# Fitting an antibody to an HPr domain

How can an antibody cover oily side chains while also satisfying the polar groups beside them? The target, an HPr domain-containing protein from Paenibacillus, poses this problem on a surface of helices and loops where leucines and phenylalanines lie among glutamines, lysines and acids. All structures and binding effects described here are computational predictions, with no experimental measurements behind them.

Target sequence: MKALKITMQTDGFPVLFAKQLSQAAAAYTSEIRIIWEERNIISDVKSILGLMALEVKKGTVLTLTFDGSDEEQAMELEKLFE

Starting antibody Fv: VH: EVQLQQSGAELVRPGSSVKISCKGSGYDFTSSAINWVKQRPGQGLEWIGQIILLIDRANYNGKFKGKATLTADKSSSTAYMQLSSLTSEDSAVYFCASGGEGIKLEIFFWGQGTSVTVSS VL: DIVLTQSPASLTVSLGQRATISCRASESLYFNGNNYLHWYQQKPGQPPKLLIYRASNLASGIPARFSGSGSRTDFTLTINPVEADDVATYYCQQSYSYPFTFGGGTKLEIK

Backbone model:
């Protein structure tokens, strides 16, 4: 399992952000999760509704986890949070 | 400095195809999405679609499905739009545009435009 | 598709006056504290240039005499004071949902 931290550049995940991110995540077979550690909330990055339910603010630090045969490649998704 | 450099003007025949390029520099092109926008002479702006470079996947305006095909070459930092079965209605200036690195719902950077003229 | 209706289609003002351009969306553009409505300036022979993003945020390098306001379905671009360099066509654009759509444009002229 691989993990990294990202800092949100937006207030949450508007529907098109969630759609683009989930589409990108679906290209990988690994389980990909986003964790809001302060609130103990874990969401599946491949779930549009799961992402949109995260009501974080710009500047919130979240943890991404990648678990599977292509977990190293899936870490490229970090680029989408720039 | 972020730059989007488009290929030059095209004069083409009806029924043919044309492929326009958009080369990005000054940022991580592969993390971005490239939008394509049409503007006919003296008219407004129409969004054609965008390609998400990380996964090589395009989202199209339904009006342009079957007309436009969006592709990219990550190694050369270049996005492409092919227009097929050209008619006079396809004569326009075509722009590529981007929000920069990552998923952006705003468009900050624009190419210079590529004029396509379909002559019968 | 979300339709954006701009008014007026053209606007003539004197130098130093306030110009106000309206954009109305057929659906709310609001999500979690932000409205996904953007304003562009376009001069002949040039690509569009971003002025305002997410309804009210001034883009980098844009003079403070440009401002945006509004929420959900009703949005306004204000230019105050109008300067000679502001002669252009102005477009609103939404990125709330696919397909992205533009308003019909407002031509600004100075008398």
């Amino acid at each position: 399992m691989k993990a990294l931290k990202i800092t949100m550049q937006t207030d949450g995940f508007p529907v098109l952000f969630a759609k683009q991110l989930s589409q990108a995540a679906a290209a990988y077979t690994s389980e990909i999760r986003i964790i809001w550690e302060e609130r103990n909330i874990i969401s599946d990055v491949k779930s549009i509704l799961g992402l949109m339910a995260l009501e974080v603010k710009k500047g919130t630090v979240l943890t991404l986890t990648f678990d599977g045969s292509d977990e190293e490649q899936a870490m490229e998704l970090e680029k989408l949070f720039e | 400095e972020v730059q989007l450099q488009q290929s030059g003007a095209e004069l083409v025949r009806p029924g043919s195809s044309v492929k326009i390029s958009c080369k990005g520099s000054g940022y991580d092109f592969t993390s971005s999405a490239i939008n394509w926008v049409k503007q006919r002479p003296g008219q407004g702006l129409e969004w054609i679609g965008q390609i998400i470079l990380l996964i090589d996947r395009a989202n199209y305006n339904g009006k342009f499905k079957g007309k436009a095909t969006l592709t990219a070459d990550k190694s050369s930092s270049t996005a492409y739009m092919q227009l097929s079965s050209l008619t006079s209605e396809d004569s326009a200036v075509y722009f590529c545009a981007s929000g920069g690195e990552g998923i952006k719902l705003e468009i900050f950077f624009w190419g210079q435009g590529t004029s396509v003229t379909v002559s019968s | 598709d979300i339709v954006l209706t701009q008014s007026p289609a053209s606007l003539t003002v004197s130098l130093g006056q306030r110009a106000t351009i309206s954009c109305r969306a057929s659906e709310s553009l609001y999500f979690n504290g932000n409205n996904y409505l953007h304003w562009y300036q376009q001069k002949p022979g040039q690509p569009p240039k971003l002025l305002i993003y997410r309804a009210s945020n001034l883009a980098s390098g844009i003079p403070a005499r440009f401002s945006g306001s509004g929420s959900r379905t009703d949005f306004t671009l204000t230019i105050n004071p109008v300067e000679a360099d502001d002669v252009a066509t102005y477009y609103c654009q939404q990125s709330y949902s696919y397909p992205f759509t533009f308003g019909g444009g407002t031509k600004l002229e100075i008398k």

H: and L: mark the antibody's heavy and light chains, each numbered sequentially, and residues without a prefix belong to the target. Each candidate is made from, and compared with, the best design so far, called the parent.

## H:I103V

What happens when this CDR-H3 residue loses one carbon? The modelled interaction gets much weaker. In the parent, H:I103 packs against F17, Q20, L21 and L80 and forms a backbone-to-backbone hydrogen bond with L80. The valine candidate cannot be placed reliably on the target. Its shorter side chain may underfill this mostly hydrophobic site.

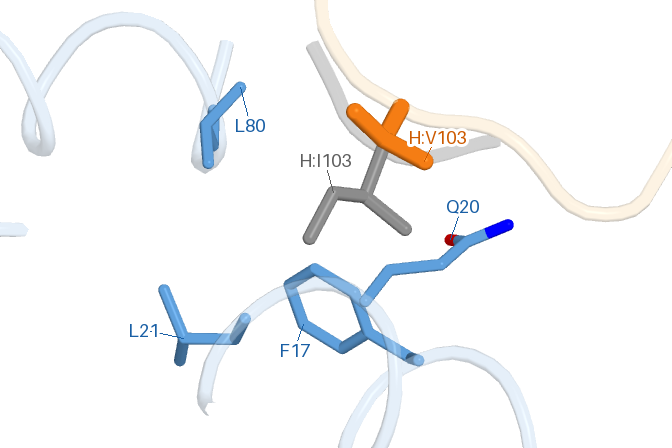
H:I103V beside F17, Q20, L21 and L80, with the old side chain gray, the new one orange and target residues blue. Throughout, dashed lines are the polar contacts of just the one model drawn; a bond that most other predictions lack is treated as absent in the text.

## H:I52L

Does moving a methyl branch in CDR-H2 matter? It does: the modelled interaction strengthens, and this candidate becomes the parent. Both isomers rest against Q20, so the contacts do not explain the gain. Leucine, which branches farther from the backbone, may simply fit more comfortably.

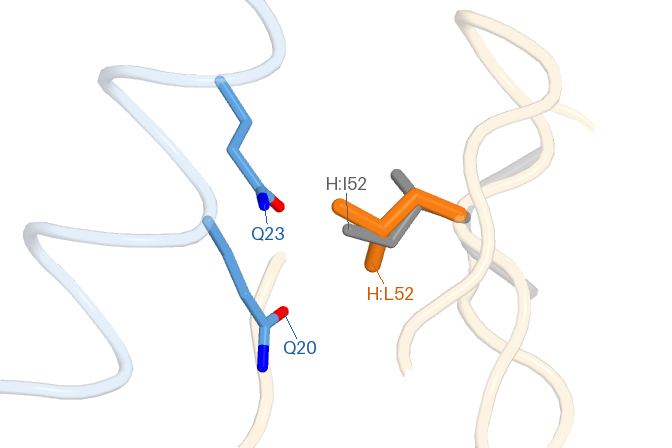
H:I52L with Q20 and Q23.

## H:R57I and L:N32F

What follows when hydrophobic residues replace polar ones in CDR-H2 and CDR-L1? The modelled interaction gets stronger, and both mutations carry forward. H:I57 packs against Q23, which arginine only grazed. L:F32 gives up asparagine's hydrogen bonds with the backbones of V56 and K57, keeps its contact with E55, and adds D11 and G12.

Nearby, H:L52 shifts from Q20 to L80, and H:I55 from Q23 to Y28. Broader packing plausibly outweighs the lost bonds, though neither mutation can take the credit alone.

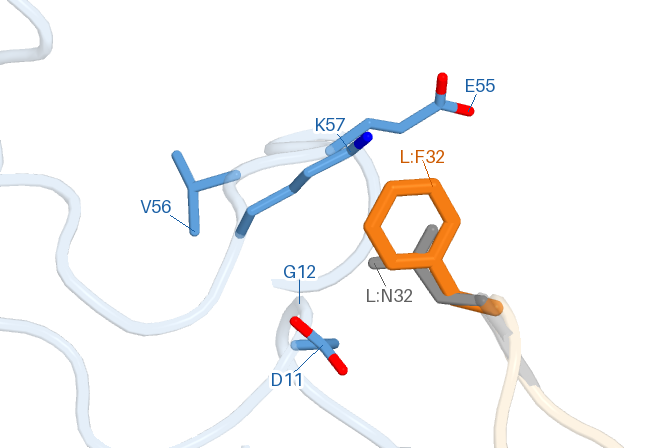
L:N32F with D11, G12, E55, V56 and K57.

## L:F31Q and L:F32L

How does CDR-L1 respond to exchanging two neighboring aromatic rings? The modelled interaction stays about the same, and the parent is retained. L:Q31 leaves G12 and F13, keeps P14, and both touches V15 and hydrogen-bonds to its backbone. L:L32 moves from D11 and E55 onto F13 and P14 while keeping G12, and L:N34 loses its hydrogen bond to D11. Gains and losses appear to cancel.

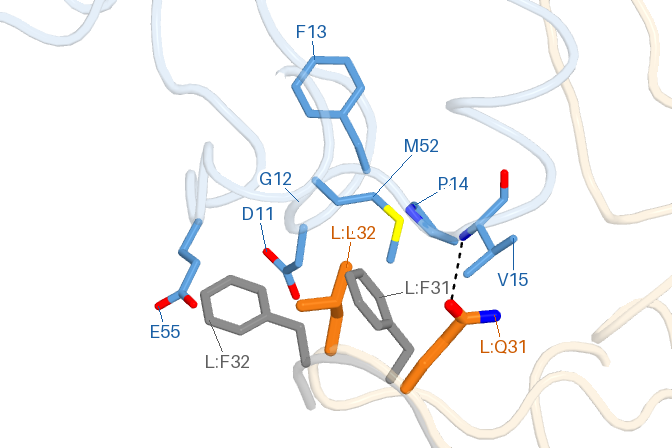
L:F31Q and L:F32L with the D11–V15 stretch, M52 and E55.

## H:I103L and L:Y98L

What does leucine do at these CDR-H3 and CDR-L3 positions? The pair weakens the modelled interaction. H:L103 keeps all of isoleucine's partners, including the backbone bond with L80. L:L98 still touches L16 but lacks tyrosine's packing on K19 and hydrogen bond to Q20. Those losses offer a likely explanation, although a subtler misfit at H:103 remains possible.

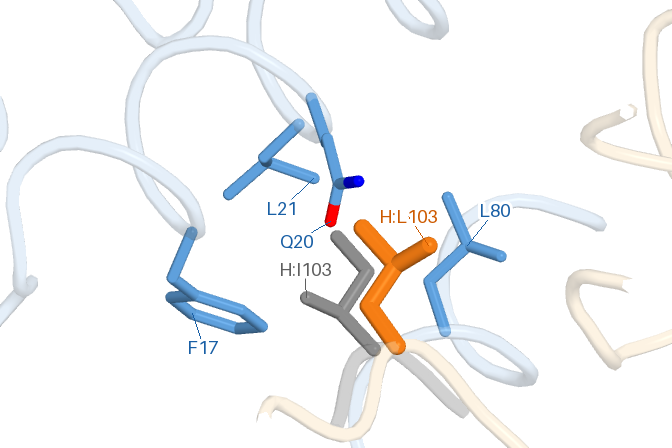
H:I103L with F17, Q20, L21 and L80.

## H:I103A and L:Y98M

What about alanine and methionine at the same positions? The modelled interaction becomes far weaker, and the antibody adopts a different pose. H:A103 leaves the site around F17 and L80 to lie against A27, making backbone hydrogen bonds with Q23 and A27. L:M98 leaves L16, K19 and Q20 and merely brushes Q73. Together, the original side chains seem to hold the antibody in register.

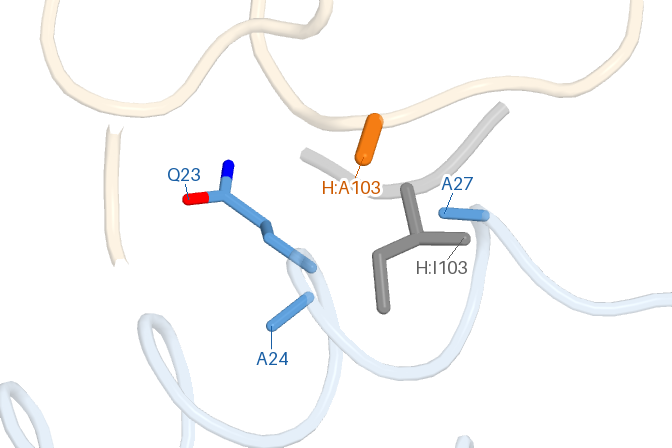
H:I103A with Q23, A24 and A27, the parent superimposed on the candidate's pose.

## L:F31I and L:S97D

What comes of an isoleucine in CDR-L1 and an acid in CDR-L3? A stronger modelled interaction results, making this the new parent. L:D97 forms a salt bridge with K19, whereas serine only skimmed L16. L:I31 keeps just P14 among phenylalanine's partners, but neighboring L:F32 spreads onto F13 and P14.

Meanwhile, L:Y98 loses contact with K19, and H:L52 returns from L80 to Q20. Both charge pairing and repacking could contribute.

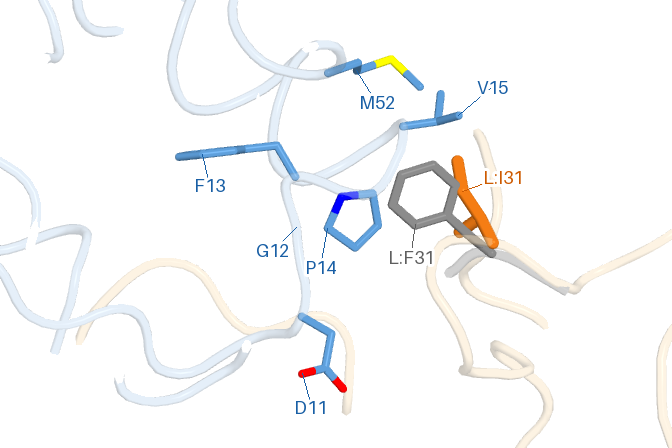
L:F31I with the D11–V15 stretch and M52.

## H:G102Q and L:N34K

How do longer polar side chains fare in CDR-H3 and CDR-L1? The modelled interaction weakens sharply. H:G102 sits loosely beside K79, L80 and E82, while glutamine only grazes E82. Despite its complementary charge, L:K34 hardly reaches D11, to which asparagine hydrogen-bonded. CDR-H2 also loses packing on L77, A27 and Y28, suggesting that the added bulk unsettles the wider fit.

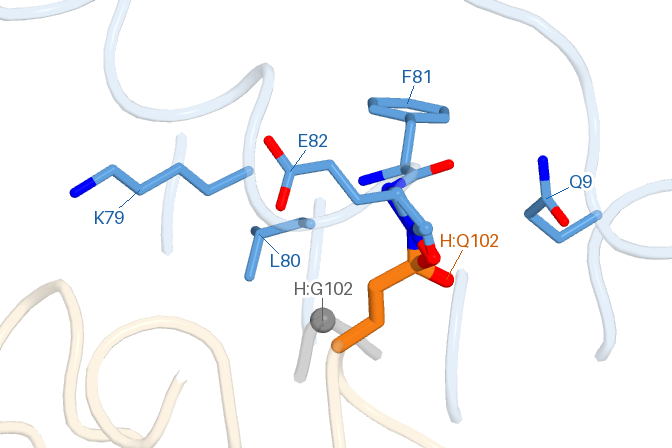
H:G102Q with Q9 and the K79–E82 stretch.

## L:Y36K

What is the effect of trading this CDR-L1 tyrosine for lysine? The modelled interaction is much weaker. Tyrosine lies against P14, a common pairing of aromatic and proline rings, whereas lysine finds no stable partner. The bond between L:N34 and D11 also disappears, so the tyrosine may help position its loop.

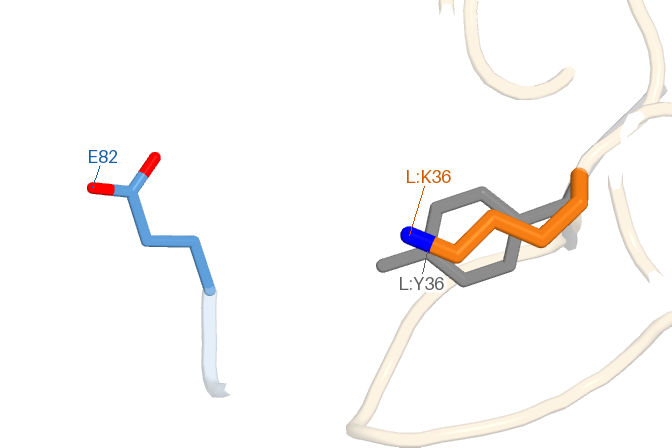
L:Y36K with E82, the parent superimposed on the candidate's pose.

## L:F32N and L:D97S

What if these two light-chain positions revert to their starting residues? The modelled interaction gets weaker. L:F32 spans D11, G12, F13, P14, M52 and E55, but asparagine covers only D11 and G12. Serine removes the salt bridge with K19, and L:Y96 loses contact with V15. L:Y98 regains K19, which apparently does not make up for these losses.

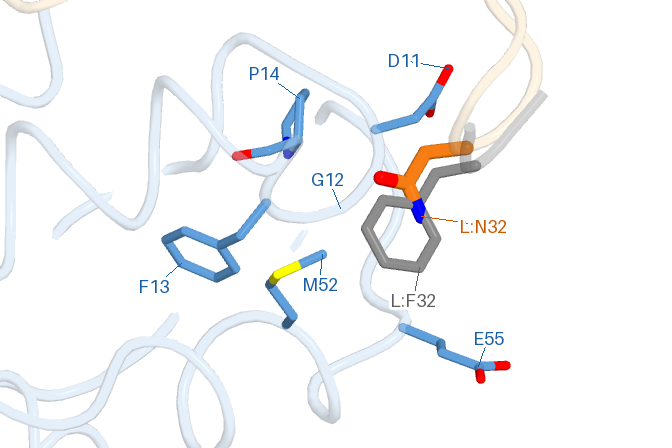
L:F32N with the D11–P14 loop, M52 and E55.

## H:I55T and L:Y36M

How does the antibody respond to threonine in CDR-H2 and methionine in CDR-L1? Its modelled interaction weakens. H:T55 keeps A24 and A27 but loses isoleucine's reach to Y28. Like lysine before it, L:M36 lacks a steady contact, and the L:N34 bond to D11 again vanishes. This suggests that a flexible chain, charged or not, stands in poorly for the ring on P14, though threonine may share the blame.

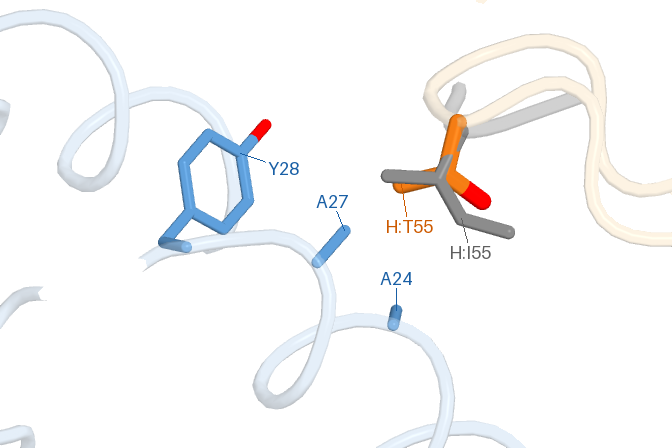
H:I55T with A24, A27 and Y28.

## H:D28T and H:E101T

What happens when threonines replace acids in CDR-H1 and CDR-H3? The outcome is a weaker modelled interaction. H:T28 loses aspartate's faint contact with K79. H:T101 removes a negative charge near E82, which should ease repulsion, and packs against Q20.

However, CDR-H3 shifts. The backbones of H:G100 and H:G102 bond to Q20, while H:I103 gains T10 but loses Q20, L21 and its backbone bond with L80. That displacement probably costs more than removing the repulsion saves.

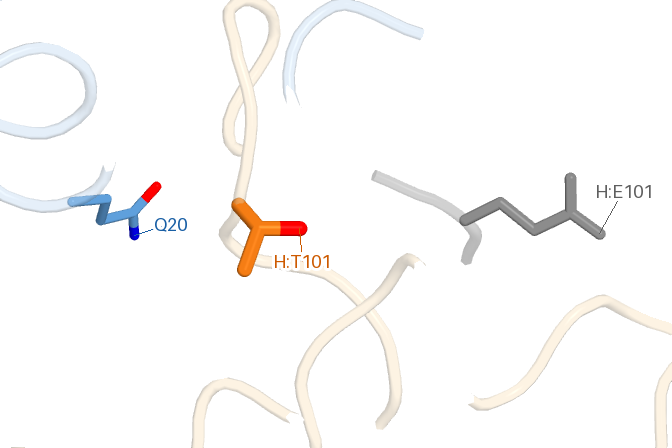
H:E101T with Q20, the parent superimposed on the candidate's pose.

## H:L52R

What does a long, positive side chain do at this CDR-H2 position? It makes the modelled interaction far weaker. Arginine keeps leucine's packing on Q20 and adds hydrogen bonds to Q23 and the Q20 backbone. Yet H:Q50 loses its bond to Q20, H:I55 leaves Y28, and CDR-H3 rearranges, bringing its backbone to Q20. The new bonds seem to come at the expense of the surrounding fit.

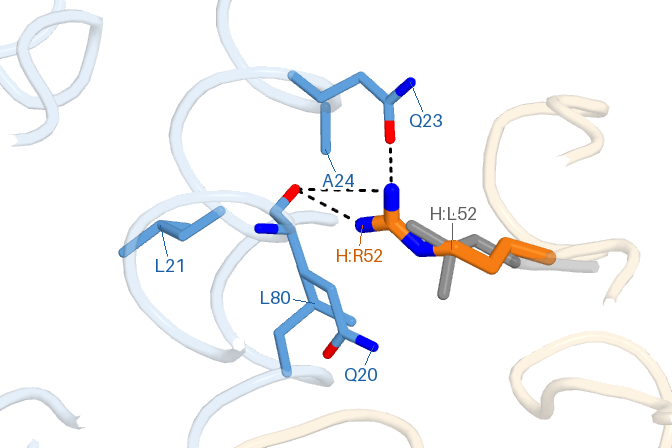
H:L52R with Q20, L21, Q23, A24 and L80.

## L:F32L and L:Y96W

What results from a smaller residue in CDR-L1 and a larger one in CDR-L3? Here the modelled interaction gets weaker. L:L32 retains D11 and E55 but uncovers G12, F13, P14 and M52. L:W96 touches V15 just as tyrosine does, gaining no partner. Reduced loop coverage is a plausible cause, although leucine was tolerated earlier alongside L:Q31, where it did reach G12, F13 and P14.

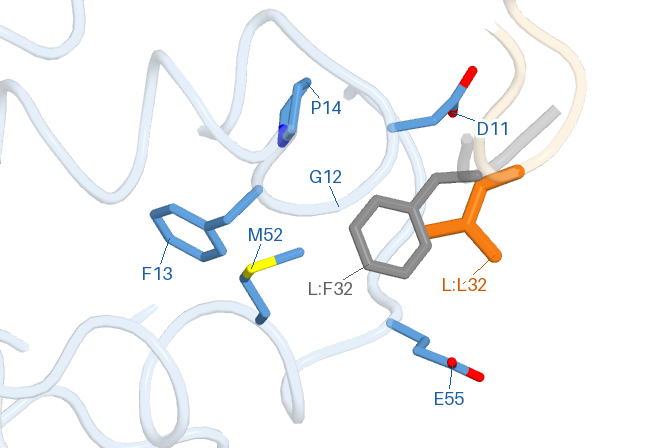
L:F32L with the D11–P14 loop, M52 and E55.

## H:G102K and H:I103E

What does a pair of opposite charges do in CDR-H3? The modelled interaction weakens greatly. Neither new residue holds a steady target contact, so isoleucine's packing and its backbone bond with L80 are gone. H:Q50 also releases Q20, and H:S31 releases K79. Burying glutamate among F17, L21 and L80 would be costly, and lysine may crowd the space that glycine leaves open.

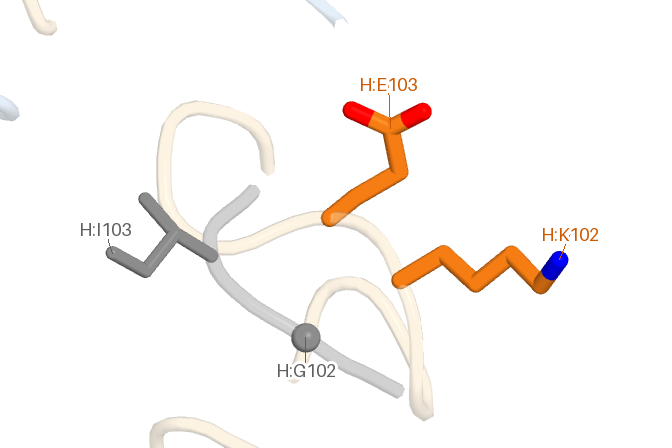
Close-up of H:G102K and H:I103E, the parent superimposed on the candidate's pose.

## H:L52M and L:F32Y

What do methionine in CDR-H2 and tyrosine in CDR-L1 change? The modelled interaction is essentially unchanged, so the parent stays. H:M52 keeps Q20 and adds Q23. L:Y32 preserves most of phenylalanine's packing, exchanging its contact with M52 for a hydrogen bond to that residue's backbone. Similar size and character probably explain why this pair is tolerated.

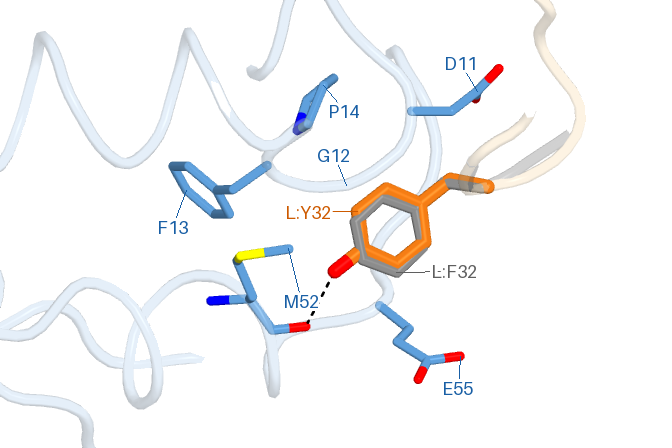
L:F32Y with the D11–P14 loop, M52 and E55.

## L:Y98R

How does arginine fare in place of this CDR-L3 tyrosine? The modelled interaction becomes much weaker. Tyrosine packs against L16 and hydrogen-bonds to Q20, whereas the arginine candidate has no dependable pose. Losing a ring that serves both partners may be the cause, perhaps compounded by placing positive charge near K19.

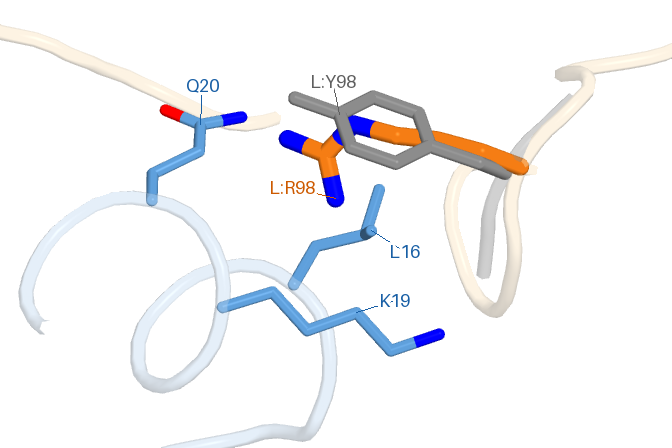
L:Y98R with L16, K19 and Q20, the candidate superimposed on the parent's pose.

## H:L105F and L:Y96L

What follows from adding a ring in CDR-H3 and removing one in CDR-L3? The modelled interaction ends up weaker. H:F105 keeps leucine's contacts with P14 and L16 and adds T10 and F17. L:L96 still touches V15, and L:Y98 gains packing on Q20, while L:F32 loses M52. These contacts do not clearly explain the decline.

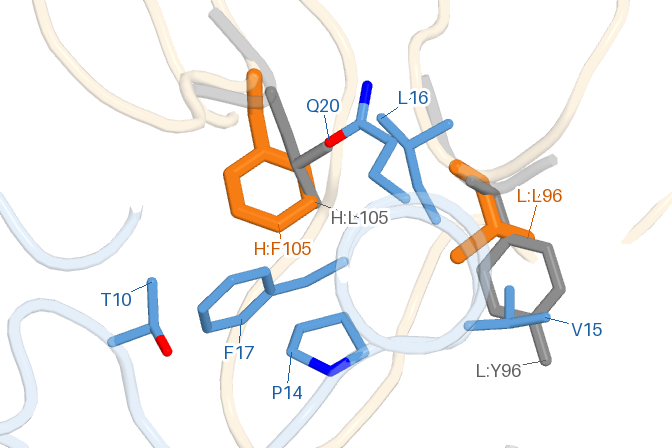
H:L105F and L:Y96L with T10, the P14–F17 stretch and Q20.

## What this target wants

The best design carries H:I52L, H:R57I, L:F31I, L:N32F and L:S97D. Its modelled interaction is far stronger than that of the starting antibody, and its interface is predicted with confidence.

Final sequence: VH: EVQLQQSGAELVRPGSSVKISCKGSGYDFTSSAINWVKQRPGQGLEWIGQILLLIDIANYNGKFKGKATLTADKSSSTAYMQLSSLTSEDSAVYFCASGGEGIKLEIFFWGQGTSVTVSS VL: DIVLTQSPASLTVSLGQRATISCRASESLYIFGNNYLHWYQQKPGQPPKLLIYRASNLASGIPARFSGSGSRTDFTLTINPVEADDVATYYCQQSYDYPFTFGGGTKLEIK

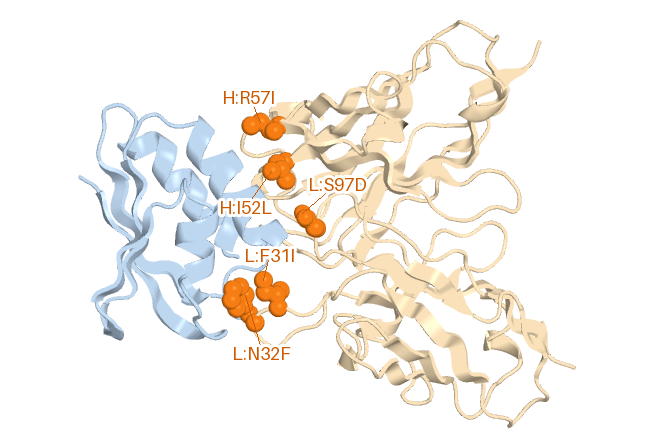
The final complex, with the target pale blue, the antibody pale orange and side chains that differ from the start as orange spheres.

The predictions favor isoleucine at H:103, seated among F17, Q20, L21 and L80 with its backbone bonded to L80, and glycine beside it at H:102. Along the helices they favor uncharged, hydrophobic side chains at H:52, H:55 and H:57, while H:L54 covers E76, L77 and L80.

On the light chain, they favor a broad aromatic ring at L:32 over the D11–P14 loop, with the smaller L:I31 beside it. Tyrosine suits both L:36, against P14, and L:98, between L16 and Q20. The preferred design also pairs L:D97 with K19 and keeps hydrogen bonds from L:N34 to D11 and H:Q50 to Q20.

The predictions disfavor shrinking H:I103, removing the rings at L:36 or L:98, and putting charges into these packing sites or at H:52. Extra contacts or relief of a repulsion appear worthwhile only when the surrounding fit survives.